Editing a minibinder against a bacterial acylphosphatase

The target is a bacterial acylphosphatase with this sequence: MESAAHILVSGVVQGVGYRYFVLMRGRKMGLRGYVRNLYRGEVELEVEGEKALILEFVKEIRVGPPSAHVTDIQVKWHEPQGKFVDFQVHF

The starting minibinder has this sequence: DITSKRVERAVEKLSKKAQKVLKTQDRKLLEKFKKAFRKELKGLPPDERKAVIRLMMEYTESVGDEEIPLFFEVMDFLMDLLEEEQQ

The two are predicted to dock like this:
């Protein structure tokens, strides 16, 4: 089942390689969307793909790379709109 | 051709520094690498700056991996540089 999620990640998640980690995992799992740093220090994602894969992806990004420390992940599910053809970093 | 000699020279210089950072995992060398990278970019027009950054991302991915701790920080720095070029 195709689904979509808006994800907000809090913690020590900027300047520690988190965007690259998320990018690689999203691409490896065949998910589509984007990841970007927010001004206030959170990392924002939009993800489209099969719901089971998105759930596994969330488990992986909760771990993150060695220097990251995730303290919260908010996931808001919504209807997929077919907006993305790949997974990219947005600036 | 596609890549200028200025871009090639910058990438060669920066690749050696990146390799040393990844091999040693030395944070002082990481900071020196970041400074050297920015210095190399100052002498280049925007299209060549972007080319150097993209080639260095490719190089770093070819010699590094997820088991090398500073690999992620080098990649994040390169993403910061791309972000700056987009603004």
């Amino acid at each position: 089942m195709e689904s979509a999620a808006h994800i907000l990640v809090s913690g020590v998640v900027q300047g520690v390689g988190y965007r690259y980690f998320v990018l690689m995992r999203g691409r490896k799992m065949g998910l589509r969307g984007y990841v970007r740093n927010l001004y206030r220090g959170e990392v924002e994602l939009e993800v489209e793909g099969e719901k089971a894969l998105i759930l596994e992806f969330v488990k992986e990004i909760r771990v993150g790379p060695p220097s990251a420390h995730v303290t919260d992940i908010q996931v808001k599910w919504h209807e997929p709109q077919g907006k993305f053809v790949d997974f990219q970093v947005h600036f | 051709d596609i890549t200028s000699k200025r871009v090639e020279r910058a990438v060669e210089k920066l690749s050696k520094k990146a390799q040393k950072v990844l091999k040693t995992q030395d944070r002082k060398l990481l900071e020196k690498f970041k400074k050297a990278f920015r210095k190399e970019l100052k002498g280049l027009p925007p299209d060549e700056r972007k080319a150097v950054i993209r080639l260095m991302m490719e190089y770093t991915e070819s010699v590094g991996d997820e088991e090398i701790p500073l690999f992620f920080e080098v990649m994040d720095f390169l993403m910061d540089l791309l972000e700056e070029e987009q603004q």

All structures and binding outcomes here are computational predictions, and none has been measured.

The first variant, E83D, is predicted to destabilize the complex. Glu83, on the binder's fourth helix, forms a salt bridge with target Arg19 and rests against target Phe91. Aspartate has the same charge but is one carbon shorter. It keeps the Phe91 contact and loses the bridge, probably for lack of reach in this setting. The starting design remains the parent sequence, the one on which edits are made.

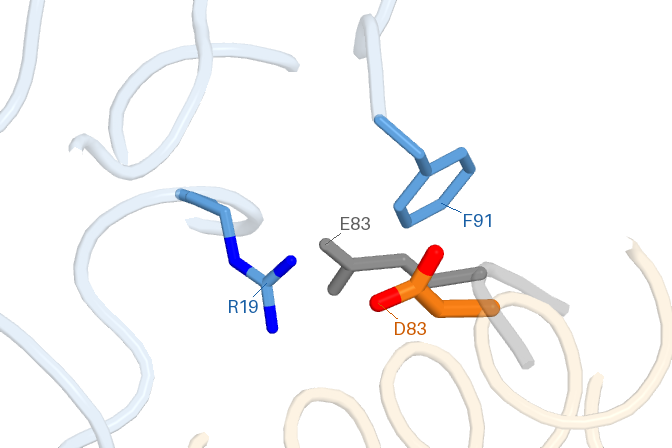
E83D beside target Arg19 and Phe91, with the old side chain in gray, the new one in orange and target residues in blue. Dashes in these pictures mark polar contacts in a single prediction; the text counts only contacts that most of the models share.

D76Y is predicted to destabilize the complex greatly. Binder Asp76, also on the fourth helix, lies against the target loop at Gly15 and Gly17 and pairs with target Arg19. With tyrosine, no reliable bound arrangement emerges. A bulky, neutral ring may be unable to sit so close to the loop's backbone.

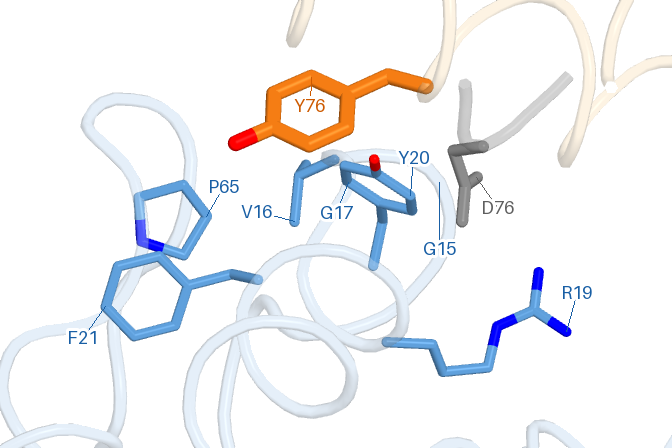
D76Y with target Gly15, Val16, Gly17, Arg19 and nearby residues.

Together, M79F+L82M are predicted to stabilize the complex. On the fourth helix, Phe79 keeps methionine's contacts with target Arg19, Tyr20 and Val89 and adds Phe91. Met82 settles against that same Phe91, which leucine only grazed. Binder Asp76 also gains hydrogen bonds to the target loop, and binder Glu66 a salt bridge to target Lys28. Better coverage of the hydrophobic patch is a plausible cause, though neither edit can be credited alone. This variant becomes the parent sequence.

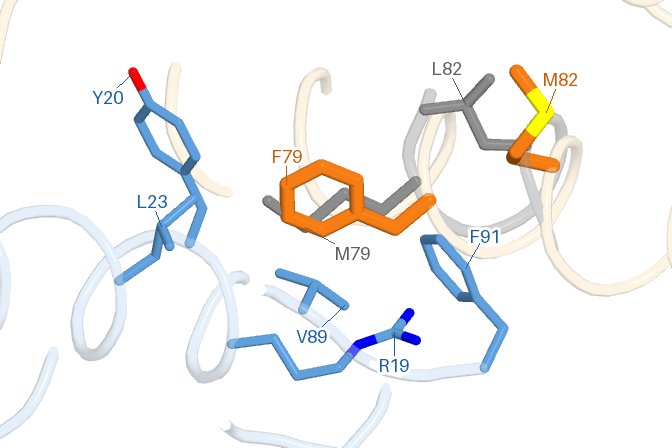
M79F+L82M with target Arg19, Tyr20, Leu23, Val89 and Phe91.

The variant E61M+M75F is predicted to destabilize the complex. Glu61, on the binder's third helix, lies against target Tyr20 and hydrogen-bonds to it, whereas methionine hardly reaches it. On the fourth helix, Phe75 contacts Tyr20 as Met75 did. The missing hydrogen bond is a reasonable suspect, but the larger side chain at 75 could also contribute. Neither edit is kept.

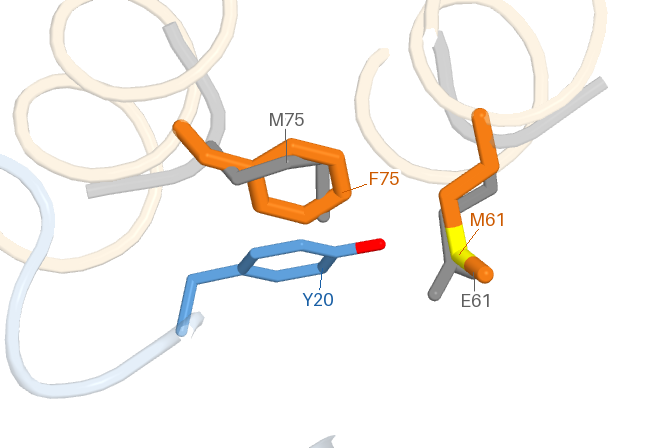
E61M+M75F around target Tyr20.

For M82P, the prediction is a large destabilization. Binder Met82 leans on target Phe91, while the proline variant cannot be placed on the target with confidence. Proline lacks the backbone amide hydrogen that a helix relies on, so it probably distorts the fourth helix, which supplies much of the interface.

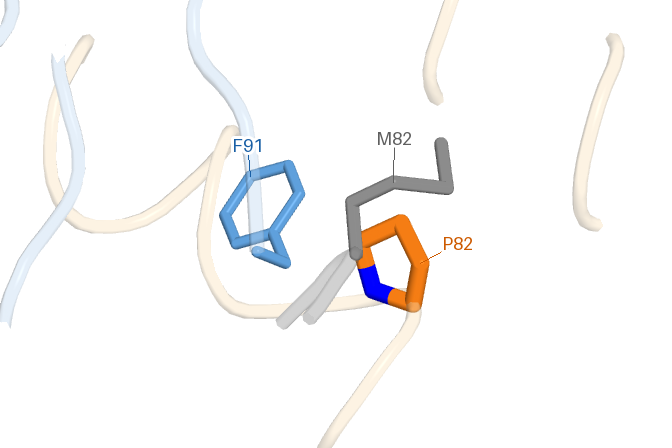
M82P next to target Phe91.

M75Y is predicted to destabilize the complex. Tyrosine touches target Tyr20 just as methionine does, but other links disappear, including those from binder Arg27 to target Ser67 and from binder Asp76 to the backbone of target Val16. A rigid ring here may shift the binder, which would also fit the earlier variant containing Phe75. Met75 stays.

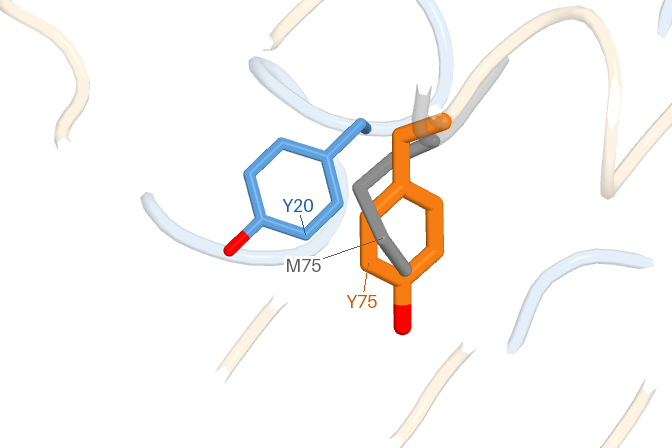
M75Y next to target Tyr20.

With E83A, the complex is predicted to be strongly destabilized. Alanine still touches target Phe91 but cannot replace glutamate's salt bridge to target Arg19. Binder Asp76 also loses hydrogen bonds to the backbone of target Val16 and Gly17. This suggests that position 83 contributes more through charge pairing than through packing.

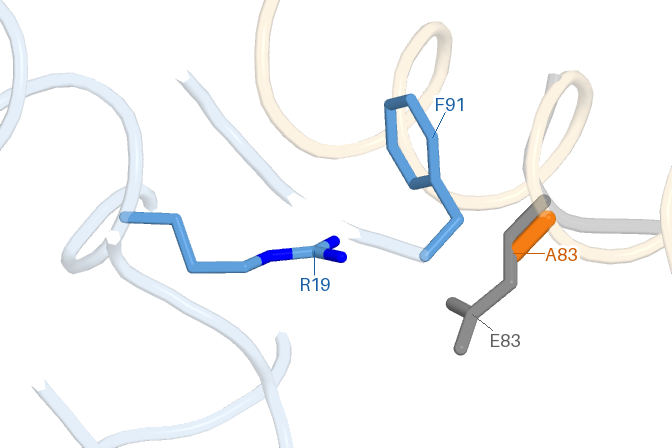
E83A with target Arg19 and Phe91.

D76Y+F79G is predicted to destabilize the complex severely. In the parent sequence, Asp76 hydrogen-bonds to the backbone of target Gly15, Val16 and Gly17 and pairs with Arg19, while Phe79 covers the adjoining hydrophobic patch. Replacing both leaves no dependable bound model. D76Y was already very damaging alone in the starting design, so the cost of glycine cannot be separated out.

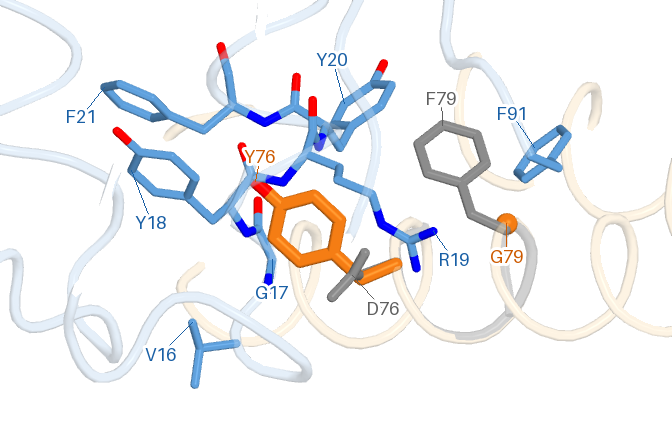
D76Y+F79G laid onto the parent sequence's pose, with target Val16 through Phe21 and Phe91.

Q19L is predicted to leave the stability of the complex about unchanged. This position is on the binder's first helix, and neither glutamine nor leucine makes a lasting contact with the target. Added hydrophobicity presumably has nothing on the target to act upon, and the edit is not carried forward.

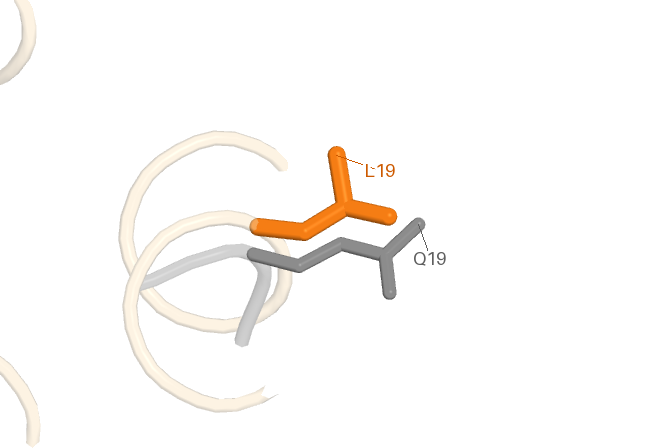
Q19L on the binder, with no target residue near enough to draw.

The edit R27F is predicted to destabilize the complex. Arg27, on the binder's second helix, hydrogen-bonds to target Ser67. A phenylalanine side chain cannot donate that bond and finds no consistent contact in its place. Binder Glu66 and Asp76 lose polar contacts as well.

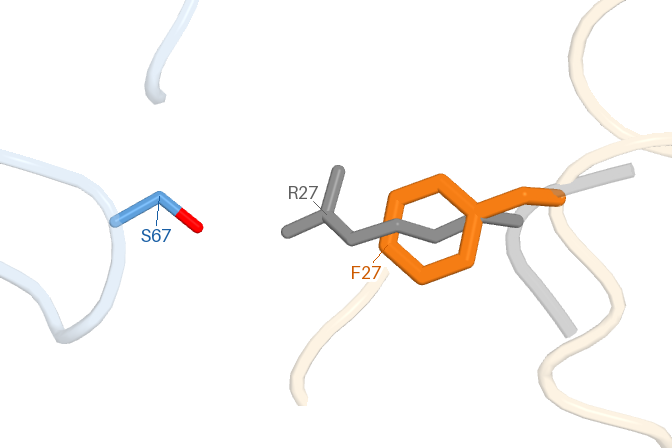
R27F near target Ser67.

At the same position, R27A is predicted to destabilize the complex too. The hydrogen bond to target Ser67 is again lost, along with the one from binder Asp76 to target Val16. Since a small and a large replacement both fare worse, the loss of arginine's long polar side chain is a likelier explanation than crowding. The parent sequence keeps Arg27.

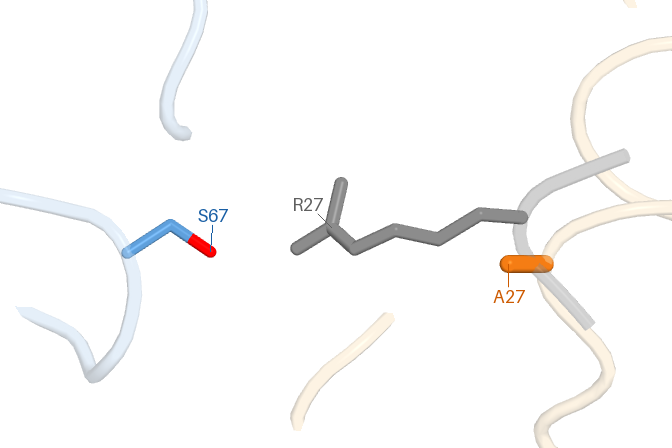
R27A near target Ser67.

E83D, now made on the parent sequence carrying M79F+L82M, is predicted to stabilize the complex. This time aspartate retains the salt bridge to target Arg19 and gives up the contact with target Phe91, the reverse of its behavior in the starting design. With binder Phe79 and Met82 covering Phe91, the helix may sit so that the shorter acid can reach the arginine. An edit's effect can therefore depend on its neighbors. Asp83 joins the parent sequence.

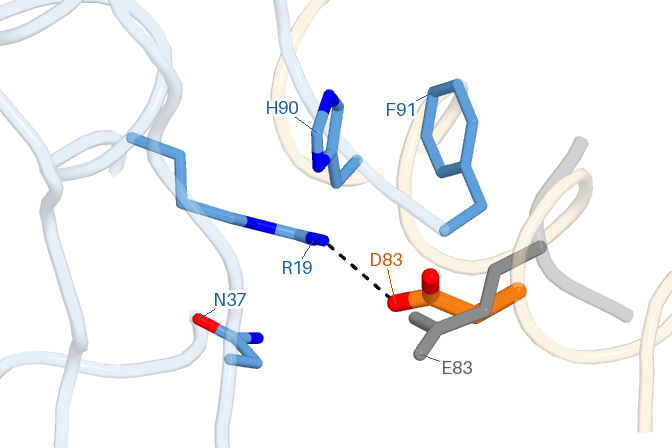
E83D with target Arg19, Asn37, His90 and Phe91.

A large destabilization is predicted for E61L. Leucine preserves glutamate's packing against target Tyr20 but cannot form its hydrogen bond, and Glu66, in a binder loop, loses touch with target Met24 and Lys28. This single edit supports the idea that position 61 needs to offer a polar partner to the tyrosine.

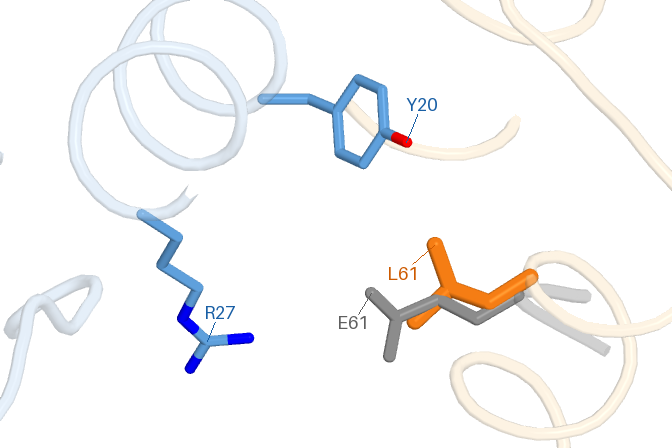
E61L with the target's Tyr20 and Arg27.

F79Y is predicted to destabilize the complex sharply. Tyrosine keeps the contacts with target Tyr20, Val89 and Phe91 but no longer lies against Arg19, and binder Gln86 parts from target Phe91. The only chemical addition is a hydroxyl, which may be hard to accommodate in a snug, largely nonpolar site. Phe79 is retained.

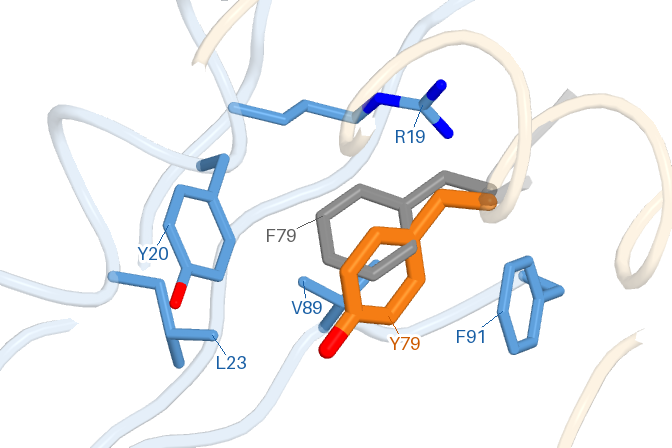
F79Y among target Arg19, Tyr20, Leu23, Val89 and Phe91.

The variant D80F is predicted to stabilize the complex. Asp80, on the binder's fourth helix, forms a salt bridge with target Arg19, which phenylalanine only brushes. Elsewhere, binder Phe72 gains contact with target Pro65 and Pro66, and binder Asp76 with target Gly15, while binder Glu66 and Glu73 lose contacts. The contacts at position 80 do not explain the gain. Possibly its charge is dispensable with Asp83 already pairing with Arg19, and phenylalanine generally suits a helix better than aspartate does. This variant becomes the parent sequence.

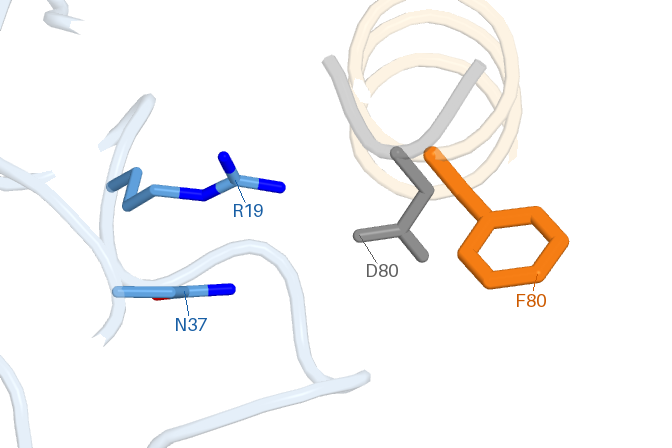
D80F with target Arg19 and Asn37.

E61M+F80D is predicted to destabilize the complex. Binder Asp80 and Asp76 recover salt bridges to target Arg19, while Met61 rests on target Tyr20 without glutamate's hydrogen bond. One edit undoes the previous gain and the other removes a bond that appears valuable, so both may contribute. Extra salt bridges do not guarantee a better prediction.

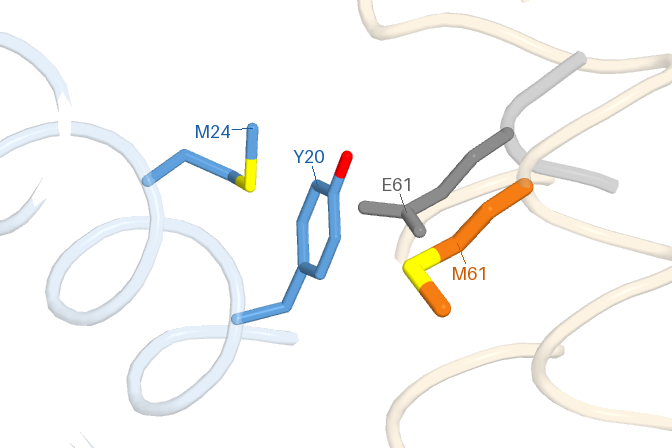
The E61M edit with target Tyr20 and Met24.

With F71S, the complex is predicted to be greatly destabilized. Phe71, on the binder's fourth helix, lies against target Tyr20, whereas serine makes no persistent contact. Binder Glu61 also leaves Tyr20 and pairs with the target's Arg27, and binder Met57 meets target Phe91. These changes suggest that the binder shifts once the ring is gone.

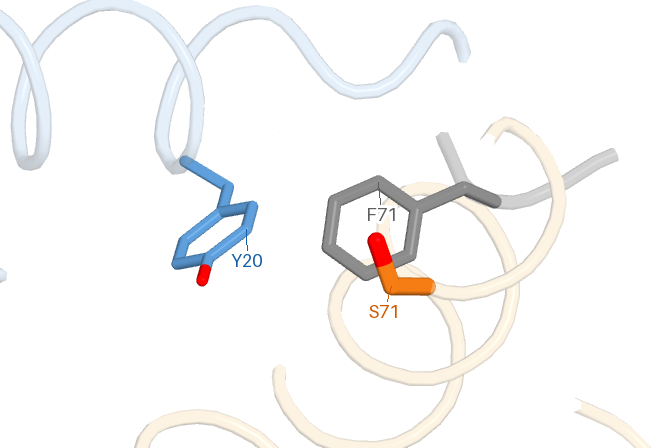
F71S next to target Tyr20.

E31A+D76G is predicted to destabilize the complex. Position 31, on the binder's second helix, has no regular target contact before or after the edit. Binder Asp76 fits against target Gly15, Val16 and Gly17 and hydrogen-bonds to the loop's backbone, while glycine merely skims Gly17. That loss is the likelier cause, although the edits are not tested separately. Neither is kept.

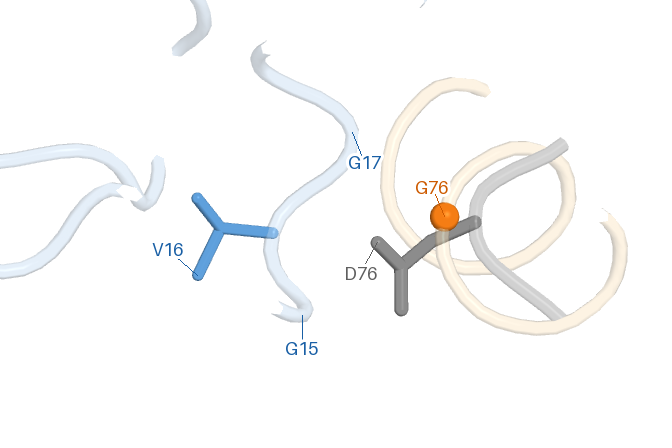
The D76G edit with target Gly15, Val16 and Gly17.

The best design carries M79F+D80F+L82M+E83D. It is predicted to form a far more stable complex than the starting design, and its interface is modelled with confidence. Its sequence is: DITSKRVERAVEKLSKKAQKVLKTQDRKLLEKFKKAFRKELKGLPPDERKAVIRLMMEYTESVGDEEIPLFFEVMDFLFFLMDEEQQ

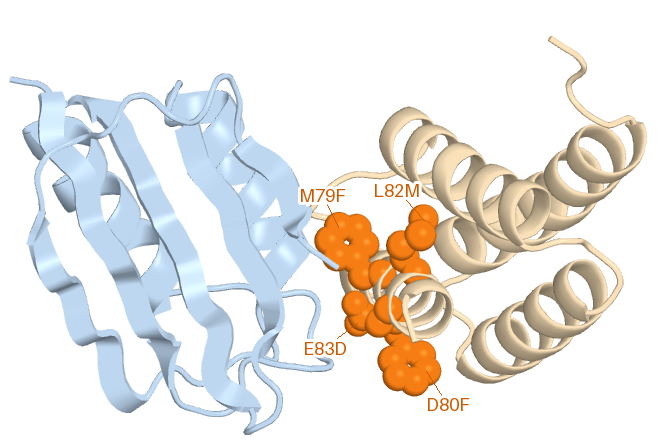
The whole final complex, with the target in pale blue, the binder in pale orange and side chains that differ from the start as orange spheres.

The predictions favor a binder that surrounds target Tyr20 with nonpolar side chains and also offers it a hydrogen bond. Binder Phe71, Phe72, Met75 and Phe79 provide the packing, and Glu61 the bond. Phe72 extends to target Phe21, Pro65 and Pro66, while Phe79 reaches target Val89 and shares target Phe91 with binder Met82 and Gln86.

Around this core, they favor a compact aspartate at binder position 76 for the backbone of the target's Gly15 to Gly17 loop, and an acid at 83 that can reach target Arg19. Aspartate is preferred at 83 with Phe79 and Met82 present, and glutamate in the starting design. Phenylalanine is favored over a further acid at 80, for uncertain reasons, and arginine over either nonpolar replacement tried at binder position 27.

The predictions argue against nonpolar replacements for Glu61, a small polar residue at 71, tyrosine at 75, 76 or 79, proline at 82 within the binding helix, and removal of the charge at 83.